The starting design is an 86-residue minibinder that lies with its β-strands against the mycobacterial lipoprotein LppJ. Every structure and effect described here comes from predicting and scoring the interface by computer, not from measurement.

Target sequence, possibly one domain of the protein: MSNPISPQRARAQVLDAARGIVSTLHAHVTEATFSYESCDDQGAPPFRGVAKVAFWLPGVPHHHPADAHAVIEALVAGGWSTDSDFKSHAPTLRKDNVNVILTVAPSPPVGVELNSHARVDVNGECRDSSDHRTDGAIVPVDISSEFRQP

Starting design: GYVRTRYLDLDELERFFDRLERRLVLVDESDYYYYDDDYGYYYRYVFVDDDTRDYIVLRVYEDDDGDDDIYRVRILLNSPALLPLV

The two are predicted to dock like this:
């Protein structure tokens, strides 16, 4: 493990990255949560911060899926790279050792609106050595108010 | 913390989730966000007891062969009180 960071820094790392994504995409956030997640297969330290942010994209109707390639291109223009350490069926991006999984909602049934166009799961570095199994901080908390600012 | 590994077919997995949802609240879930070199892609779920705040974290792995009806389920708990559920 790299030099440990505090839980507060682990949280700030992913919230700052998430705010950057929202700003880059001009996204309208519908829901956001934060939790710590063990990087260990046994649930032990170290932990990473994880922010999950769902949003609408400007100019896309709420019954129409967003264009995943356009989102990826915008993020790359904003400094994200496609060489993420994460492997996923969904597109992944990396910046400053933060790894993001981008999930774009599929086309909904006719006459049905989506709940959001997309979600980003923002995963920080595995450097929080606190044991969050004992403080319950693996349970997500609502941080939507952190993203309602102009 | 406590760790269990179970191997469940789809029907057993559905009944397992039903049992958990009757007693606990599903508060987080993810699809295929991580690839484990030994076990492949997995879904992750977090269930919480609203009263005690005890939790279960599940990792539900899909077999790399892609043809197996059996799911490998890694079960992580913070409390022995939840062991009877798993």
């Amino acid at each position: 493990m790299s030099n440990p960071i505090s839980p507060q820094r682990a949280r700030a790392q992913v919230l700052d990255a998430a705010r950057g994504i929202v700003s880059t995409l001009h996204a309208h956030v519908t829901e956001a949560t934060f939790s710590y997640e063990s990087c260990d297969d046994q649930g032990a330290p170290p932990f990473r911060g994880v922010a999950k942010v769902a949003f609408w994209l400007p100019g896309v109707p709420h019954h129409h899926p967003a264009d995943a390639h356009a989102v990826i291109e915008a993020l790359v223009a904003g400094g994200w790279s496609t060489d993420s350490d994460f492997k996923s069926h969904a597109p992944t991006l990396r910046k400053d050792n933060v790894n993001v999984i981008l999930t774009v909602a599929p086309s909904p049934p006719v006459g049905v609106e989506l709940n959001s166009h997309a979600r980003v799961d923002v995963n920080g570095e595995c450097r929080d050595s606190s044991d969050h199994r004992t403080d319950g901080a693996i349970v997500p908390v609502d941080i939507s108010s952190e993203f309602r600012q102009p | 913390g406590y760790v269990r590994t179970r191997y469940l077919d789809l029907d057993e997995l559905e009944r397992f989730f039903d049992r958990l949802e009757r007693r606990l609240v599903l508060v987080d879930e993810s699809d295929y966000y991580y690839y484990d070199d030994d076990y492949g892609y997995y879904y992750r779920y977090v269930f919480v007891d609203d009263d005690t705040r005890d939790y279960i974290v599940l990792r539900v792995y899909e077999d790399d062969d892609g043809d197996d009806d059996i799911y490998r389920v890694r079960i992580l708990l913070n409390s022995p009180a939840l062991l009877p559920l798993v």

Three salt bridges cross the interface, from binder Asp28, Arg44 and Arg74 to target Lys52, Glu37 and Asp41, respectively. Binder Tyr35 and Tyr41 rest on target Lys87, binder Arg59 and Leu76 meet the target loop bearing Asp41 and Gln42, and binder Val48 and Tyr55 cover target Val139 and Ile138. Binder Asp36 lies near target Asp41, and binder Arg44 near target Lys52.

## Design 1: Y32D

Binder Tyr32 sits in a loop and only grazes target Ser88. With aspartate there, the design scores far below the start and has no reliable predicted pose. So light a contact does not explain the loss; the ring may help shape the loop in this particular sequence.

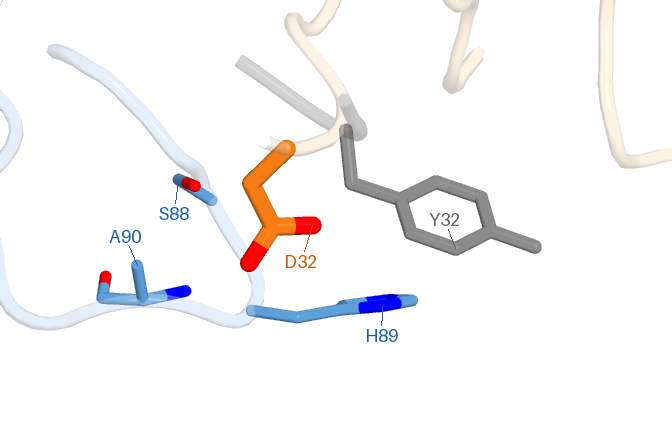
Y32D beside target Ser88, His89 and Ala90, with the old side chain gray, the new one orange and target residues blue. These views use one predicted model apiece and draw its polar contacts as dashes; the description keeps to bonds found in a majority of the models.

## Design 2: Y41M+R44L

Both positions are on the binder's fourth strand, where Tyr41 leans on target Lys87 and Arg44 pairs with target Glu37. Computed binding goes down sharply, and the binder can no longer be placed with confidence. Losing the ring, the salt bridge or both could be responsible.

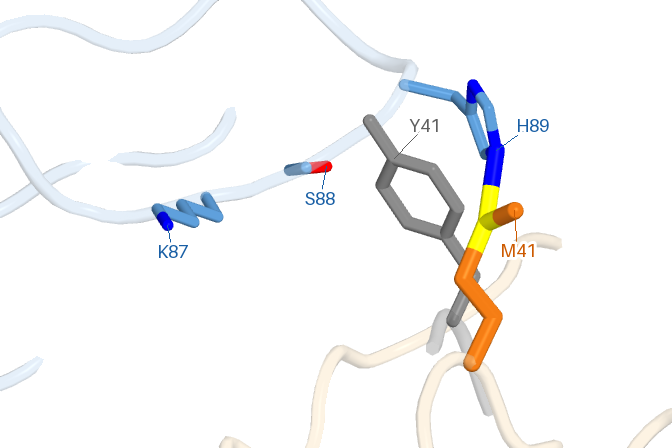
Y41M with target Lys87, Ser88 and His89.

## Design 3: Y33R+R44E

Tyr33, on the binder's third strand, brushes target Lys87 and Ser88, while Arg44 holds target Glu37. The pair scores below the start, with an uncertain pose. A glutamate at 44 would face another acid, which makes repulsion plausible, but neither substitution is tested alone.

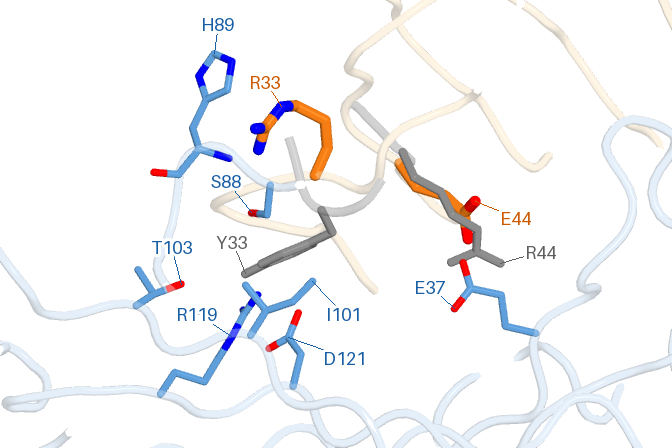
Y33R+R44E among target residues including Glu37, Ser88, His89 and Ile101.

## Design 4: R74I

Arg74, on the binder's sixth strand, forms the salt bridge to target Asp41. Isoleucine leaves computed binding essentially unchanged, so the start remains the running best. Ile74 lies against Asp41, binder Arg59 gains a hydrogen bond to the backbone of target Ser38, and binder Leu76 reaches target Gly43. Binder Asp36 also ceases to crowd Asp41. Either these changes offset the lost bridge or it contributes little.

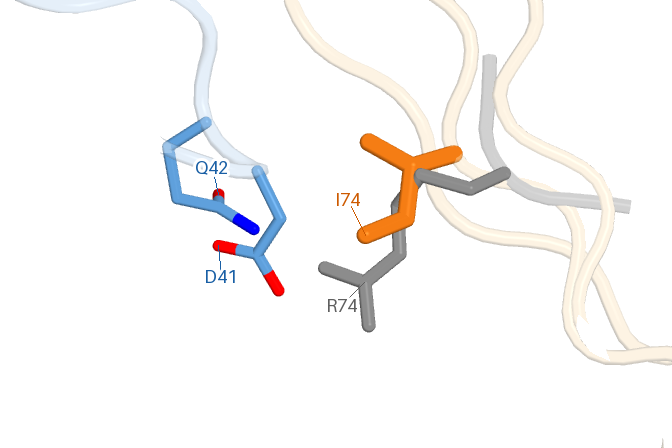
R74I beside target Asp41 and Gln42.

## Design 5: R4I+L76A

Binder Arg4, on the first strand, has no lasting target contact; Leu76, on the sixth, rests against target Gln42. This design falls far below the start and yields no dependable pose. Alanine may be too short to cover Gln42, although an effect of R4I on the binder's fold is also possible.

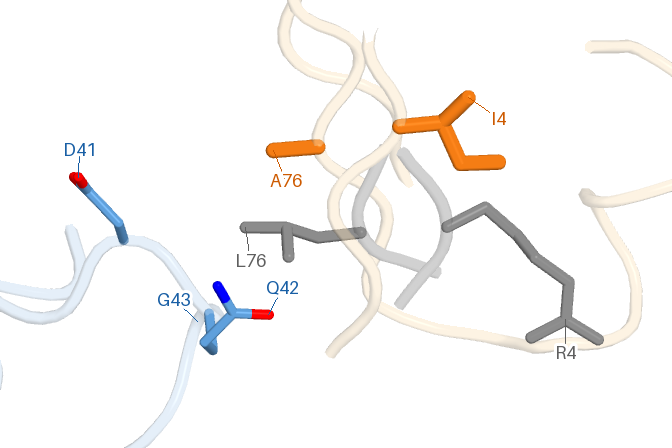
R4I+L76A with target Asp41, Gln42 and Gly43.

## Design 6: Y32E+Y55F

Binder Tyr32 lightly touches target Ser88, and Tyr55, on the fifth strand, covers target Ile138. Computed binding goes down steeply, leaving the placement unresolved. Phenylalanine keeps the ring at 55, whereas an acid at 32 echoes design 1. That points toward Y32E in this background, without excluding a role for the lost Tyr55 hydroxyl.

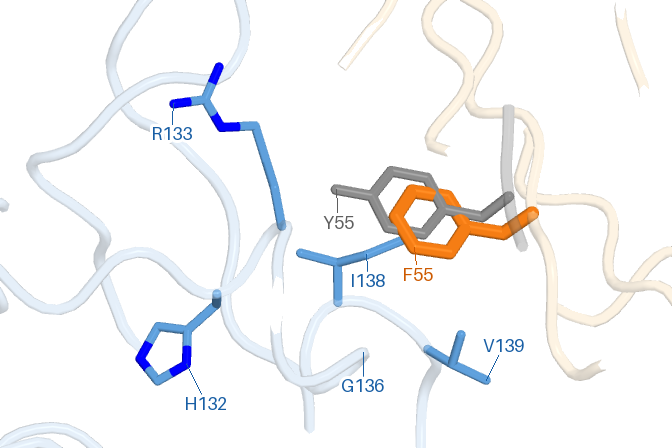
Y55F near target residues including Arg133, Ile138 and Val139.

## Design 7: R44E+N78E

Binder Arg44, the partner of target Glu37, changes together with Asn78, a loop residue just within reach of target Arg133. The result scores far below the start, and no pose is trustworthy. All three designs that replace Arg44 have lost ground, suggesting that its salt bridge matters, though each carries a second substitution.

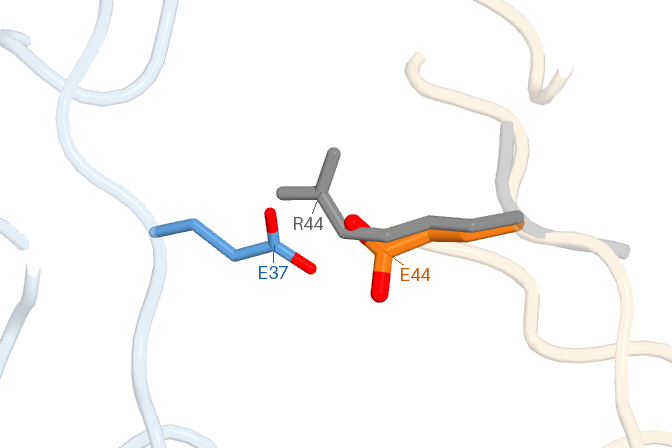
R44E opposite target Glu37, with the variant laid onto the earlier design's pose.

## Design 8: G1R+R74N

Gly1, at the binder's N-terminus, has no regular partner, and Arg74 bridges to target Asp41. The design scores level with the start and is not kept. Binder Asn74 hydrogen-bonds to the side chain and backbone of Asp41, while binder Arg72 takes over the salt bridge, probably compensating for the lost arginine. The new Arg1 lies against target Arg133 and Thr134, adding contact but bringing two positive charges together.

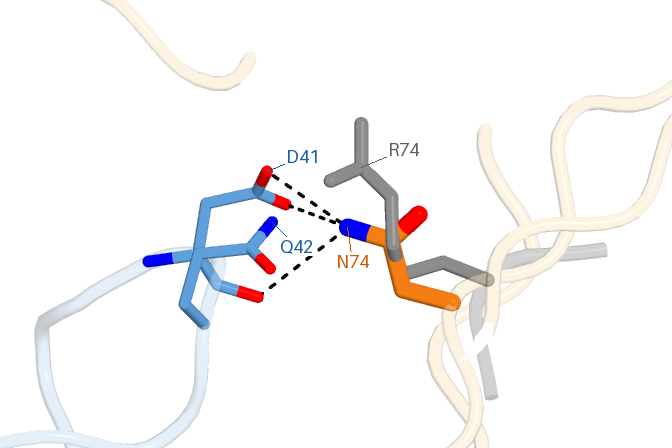
R74N beside target Asp41 and Gln42.

## Design 9: D37T+V46S

Binder Asp37 is a loop residue without a steady contact, and Val46, on the fourth strand, skims target Ile138. Computed binding drops a long way, and no clear pose emerges. The contacts offer little explanation. Valine suits β-strands better than serine, so the binder's own sheet may suffer.

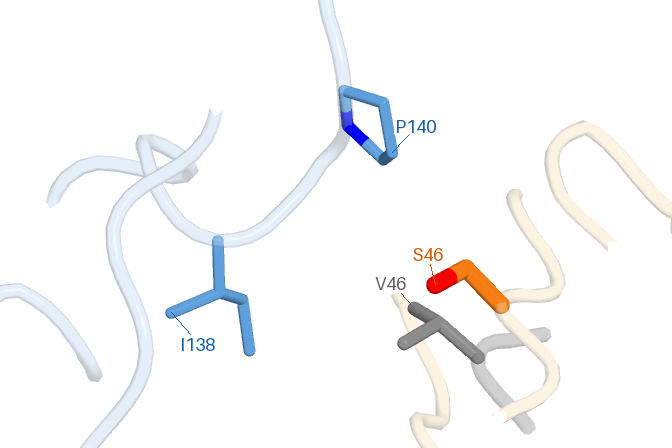
V46S with target Ile138 and Pro140.

## Design 10: D36N

Asp36, in a binder loop, holds its negative charge close to target Asp41. The asparagine version scores above the start and becomes the running best. Asn36 makes only glancing contact with Asp41, but binder Tyr39 now settles against that residue, and binder Arg59 hydrogen-bonds to the backbone of target Ser38. The amide keeps roughly the same shape without the charge, which probably eases repulsion at this acidic loop.

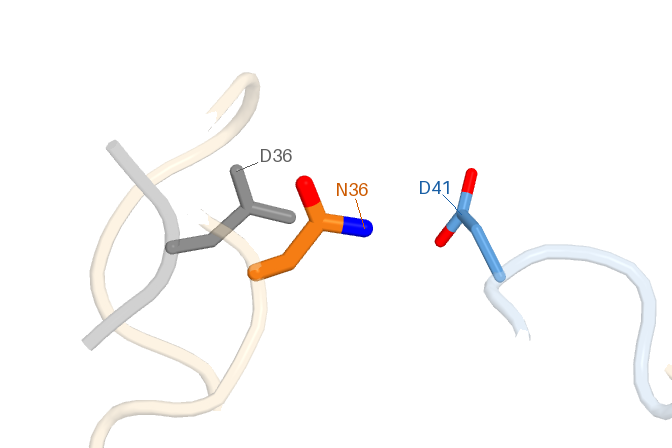
D36N next to target Asp41.

## Design 11: V46A

In the running best, binder Val46 makes no persistent contact with the target. Trimming it to alanine sends computed binding down. Ala46 has no partner either; elsewhere, binder Leu76 leaves target Gln42 and binder Tyr42 gains a hydrogen bond to target Glu37. The effect looks indirect, consistent with a β-branched residue supporting the strand, as design 9 suggested.

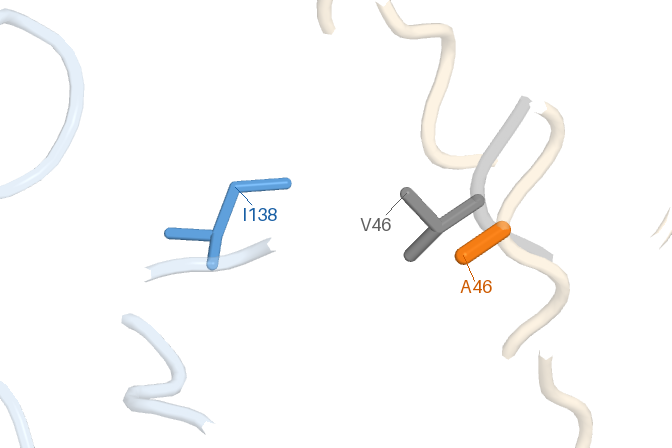
V46A with target Ile138.

## Design 12: R15D+Y33R

Arg15, on the binder's first helix, does not engage the target. Binder Tyr33 at this stage hydrogen-bonds to target Glu37 and lies on target Ile101. Computed binding goes up, and both substitutions join D36N in the running best.

Arg33 rests on target Lys87, and their backbones share a hydrogen bond. Binder Tyr32 picks up Glu37, and binder Asp31 bonds to target Ser88. This local rearrangement is the likelier source of the gain, though R15D may contribute. Y33R also appeared in design 3, which adds to the suspicion of R44E there.

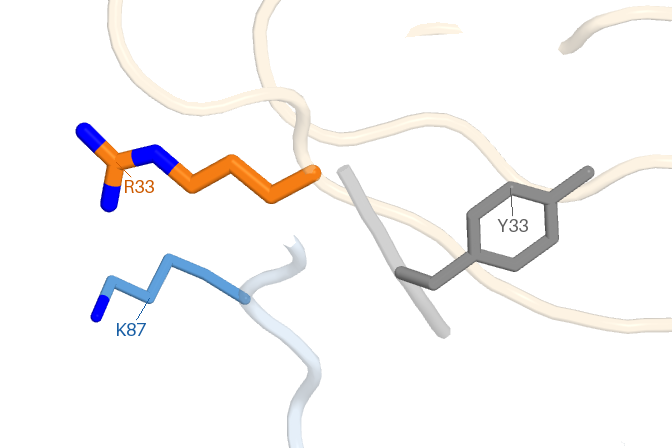
Y33R beside target Lys87, with the old binder laid onto the new pose.

## Design 13: E29P+Y43F

Glu29, on the binder's second strand, hydrogen-bonds through its backbone to target Lys52. Tyr43, on the fourth, touches and hydrogen-bonds to target His89. The design scores far below the running best. The pose shifts, neither new residue holds a contact, and the bonds from binder Asp31 and Tyr32 to target Ser88 and Glu37 disappear. Proline probably distorts the strand, but the missing hydroxyl at 43 could add to the loss.

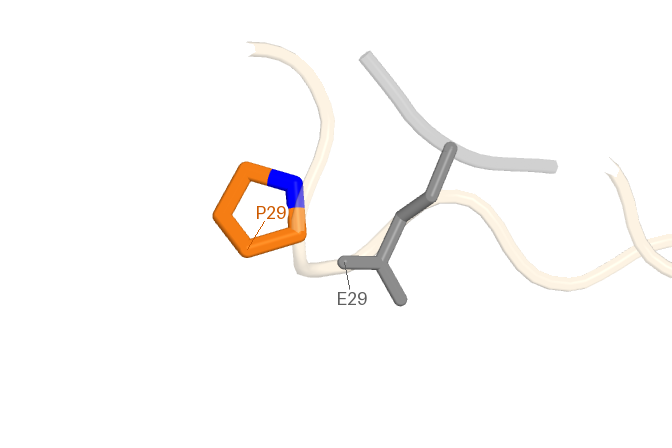
E29P, with the old binder laid onto the new pose and no target residue near enough to draw.

## Design 14: Y39D

Binder Tyr39 leans on target Asp41 from a loop. Aspartate makes no appreciable difference to computed binding and is not carried forward. Asp39 puts a like charge near Asp41, and binder Tyr32 loses some contact with target Glu37 and Asn123. These changes do not account for the tolerance; the cost of an acid near Asp41 apparently depends on its position.

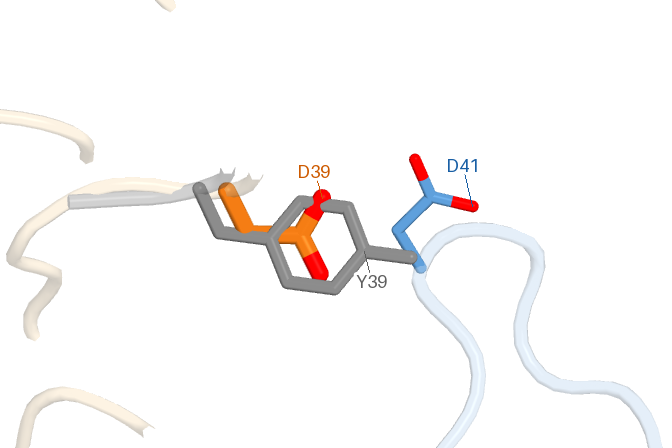
Y39D next to target Asp41.

## Design 15: D31P+Y32D

These are neighbours in a binder loop. Asp31 hydrogen-bonds to target Ser88 and His89, while Tyr32 bonds to target Glu37 and Asn123 and lies against Phe86 and Ile101. The pair scores far above the running best and replaces it.

The two positions roughly trade roles. Pro31 sits against target Ile101 and Asp121, and Asp32 hydrogen-bonds to target Ser88 and His89 through both side-chain and backbone groups. Binder Arg33 moves from target Lys87 to a salt bridge with Glu37, and binder Tyr34 takes over the backbone pairing with Lys87. Binder Tyr43 gives up its bond to His89.

Proline may fix the loop so that the aspartate faces those polar partners. The same Y32D was very costly in design 1, so its value seems to depend on context, whether Pro31, the earlier substitutions or both.

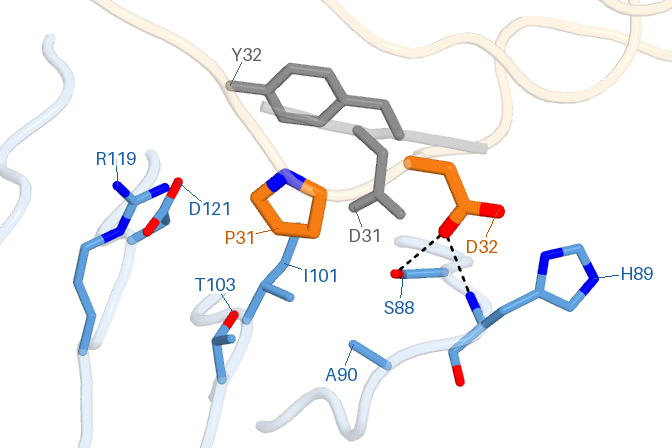
D31P+Y32D among target residues including Ser88, His89, Ile101 and Asp121.

## Design 16: E29K

The backbone of binder Glu29 now hydrogen-bonds to target Lys52 and Arg119. With the charge reversed, the design scores about even with the running best, which stays in place. Lys29 keeps both bonds, presumably because they rely on the main chain rather than the side chain.

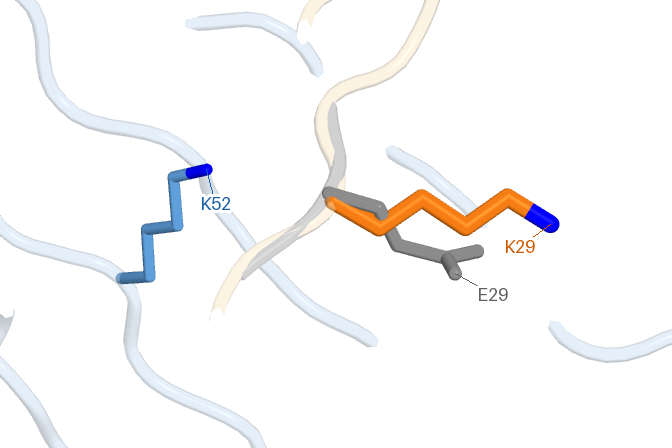
E29K beside target Lys52.

## Design 17: V48Y

Val48, on the binder's fourth strand, covers target Val139. Computed binding holds steady with tyrosine, and valine is retained. Tyr48 covers the same residue, while binder Tyr55 loses its contact there. The larger ring seems to redistribute packing over this hydrophobic patch without improving it.

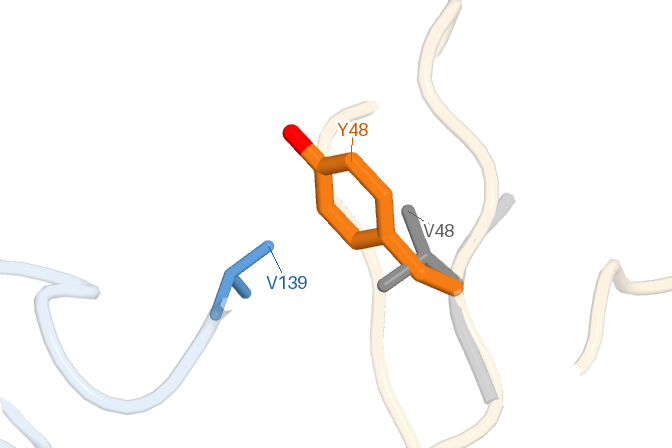
V48Y with target Val139.

## Design 18: E29F+R33Y

Binder Glu29 uses its backbone to reach target Lys52 and Arg119, and binder Arg33 pairs with target Glu37, close to target Arg48. This design scores below the running best. Phe29 preserves the backbone bonds, while Tyr33 lies on target Phe86 and Ile101, with no salt bridge. Losing that charge pair is the likelier cause, since position 29 tolerated lysine, but the two effects are not separated.

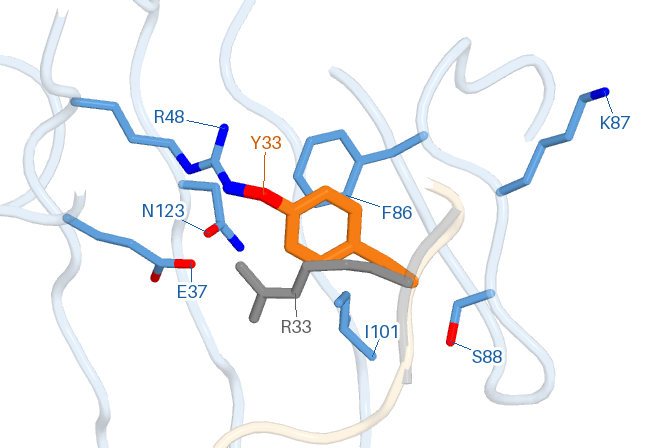
R33Y among target residues including Glu37, Arg48, Phe86 and Ile101.

## What the predictions favor against LppJ

The overall best is design 15, which carries R15D+D31P+Y32D+Y33R+D36N. It scores far above the start and has a confidently predicted interface.

Final design: GYVRTRYLDLDELEDFFDRLERRLVLVDESPDRYYNDDYGYYYRYVFVDDDTRDYIVLRVYEDDDGDDDIYRVRILLNSPALLPLV

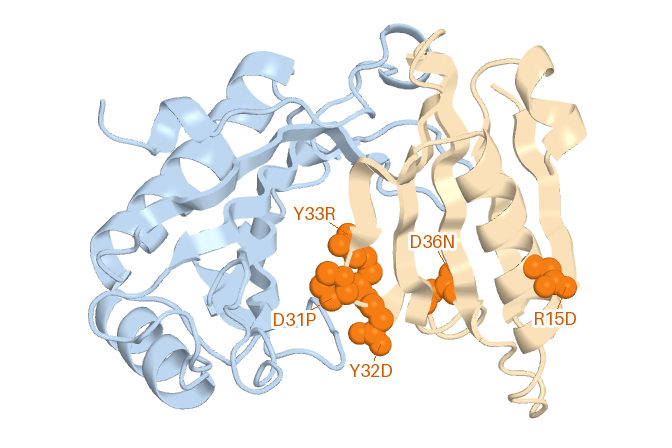
The whole final complex, with the target pale blue, the binder pale orange and side chains that differ from the start as orange spheres.

The predictions favor a closely fitted, largely polar segment at binder positions 28 to 34. Asp28 pairs with target Lys52, Pro31 covers target Ile101, Asp32 bonds to target Ser88 and His89, and the Tyr34 backbone pairs with target Lys87. Pro31 and Asp32 are best treated as a unit, since both designs with an acid at 32 in the original loop scored poorly. Position 29 works through its backbone and accepts either charge, but proline there looks risky.

The target's acids appear to differ in their needs. Glu37 favors positive partners, here binder Arg33 and Arg44, and every design that removed either scored lower, always alongside another substitution. Around target Asp41, neutral asparagine is preferred to aspartate at binder position 36, whereas 39 tolerates an acid and 74 accepts arginine, isoleucine or asparagine.

Larger nonpolar and aromatic side chains complete the modelled interface: binder Tyr41 on the target's Lys87 loop, binder Leu76 on target Gln42, and binder Tyr55 and Val48 over target Ile138 and Val139. Extra bulk at 48 brings no predicted gain, and the case for keeping 41, 55 and 76 rests on paired substitutions. The predictions also argue against shrinking binder Val46, which seems to support the interface while hardly touching the target.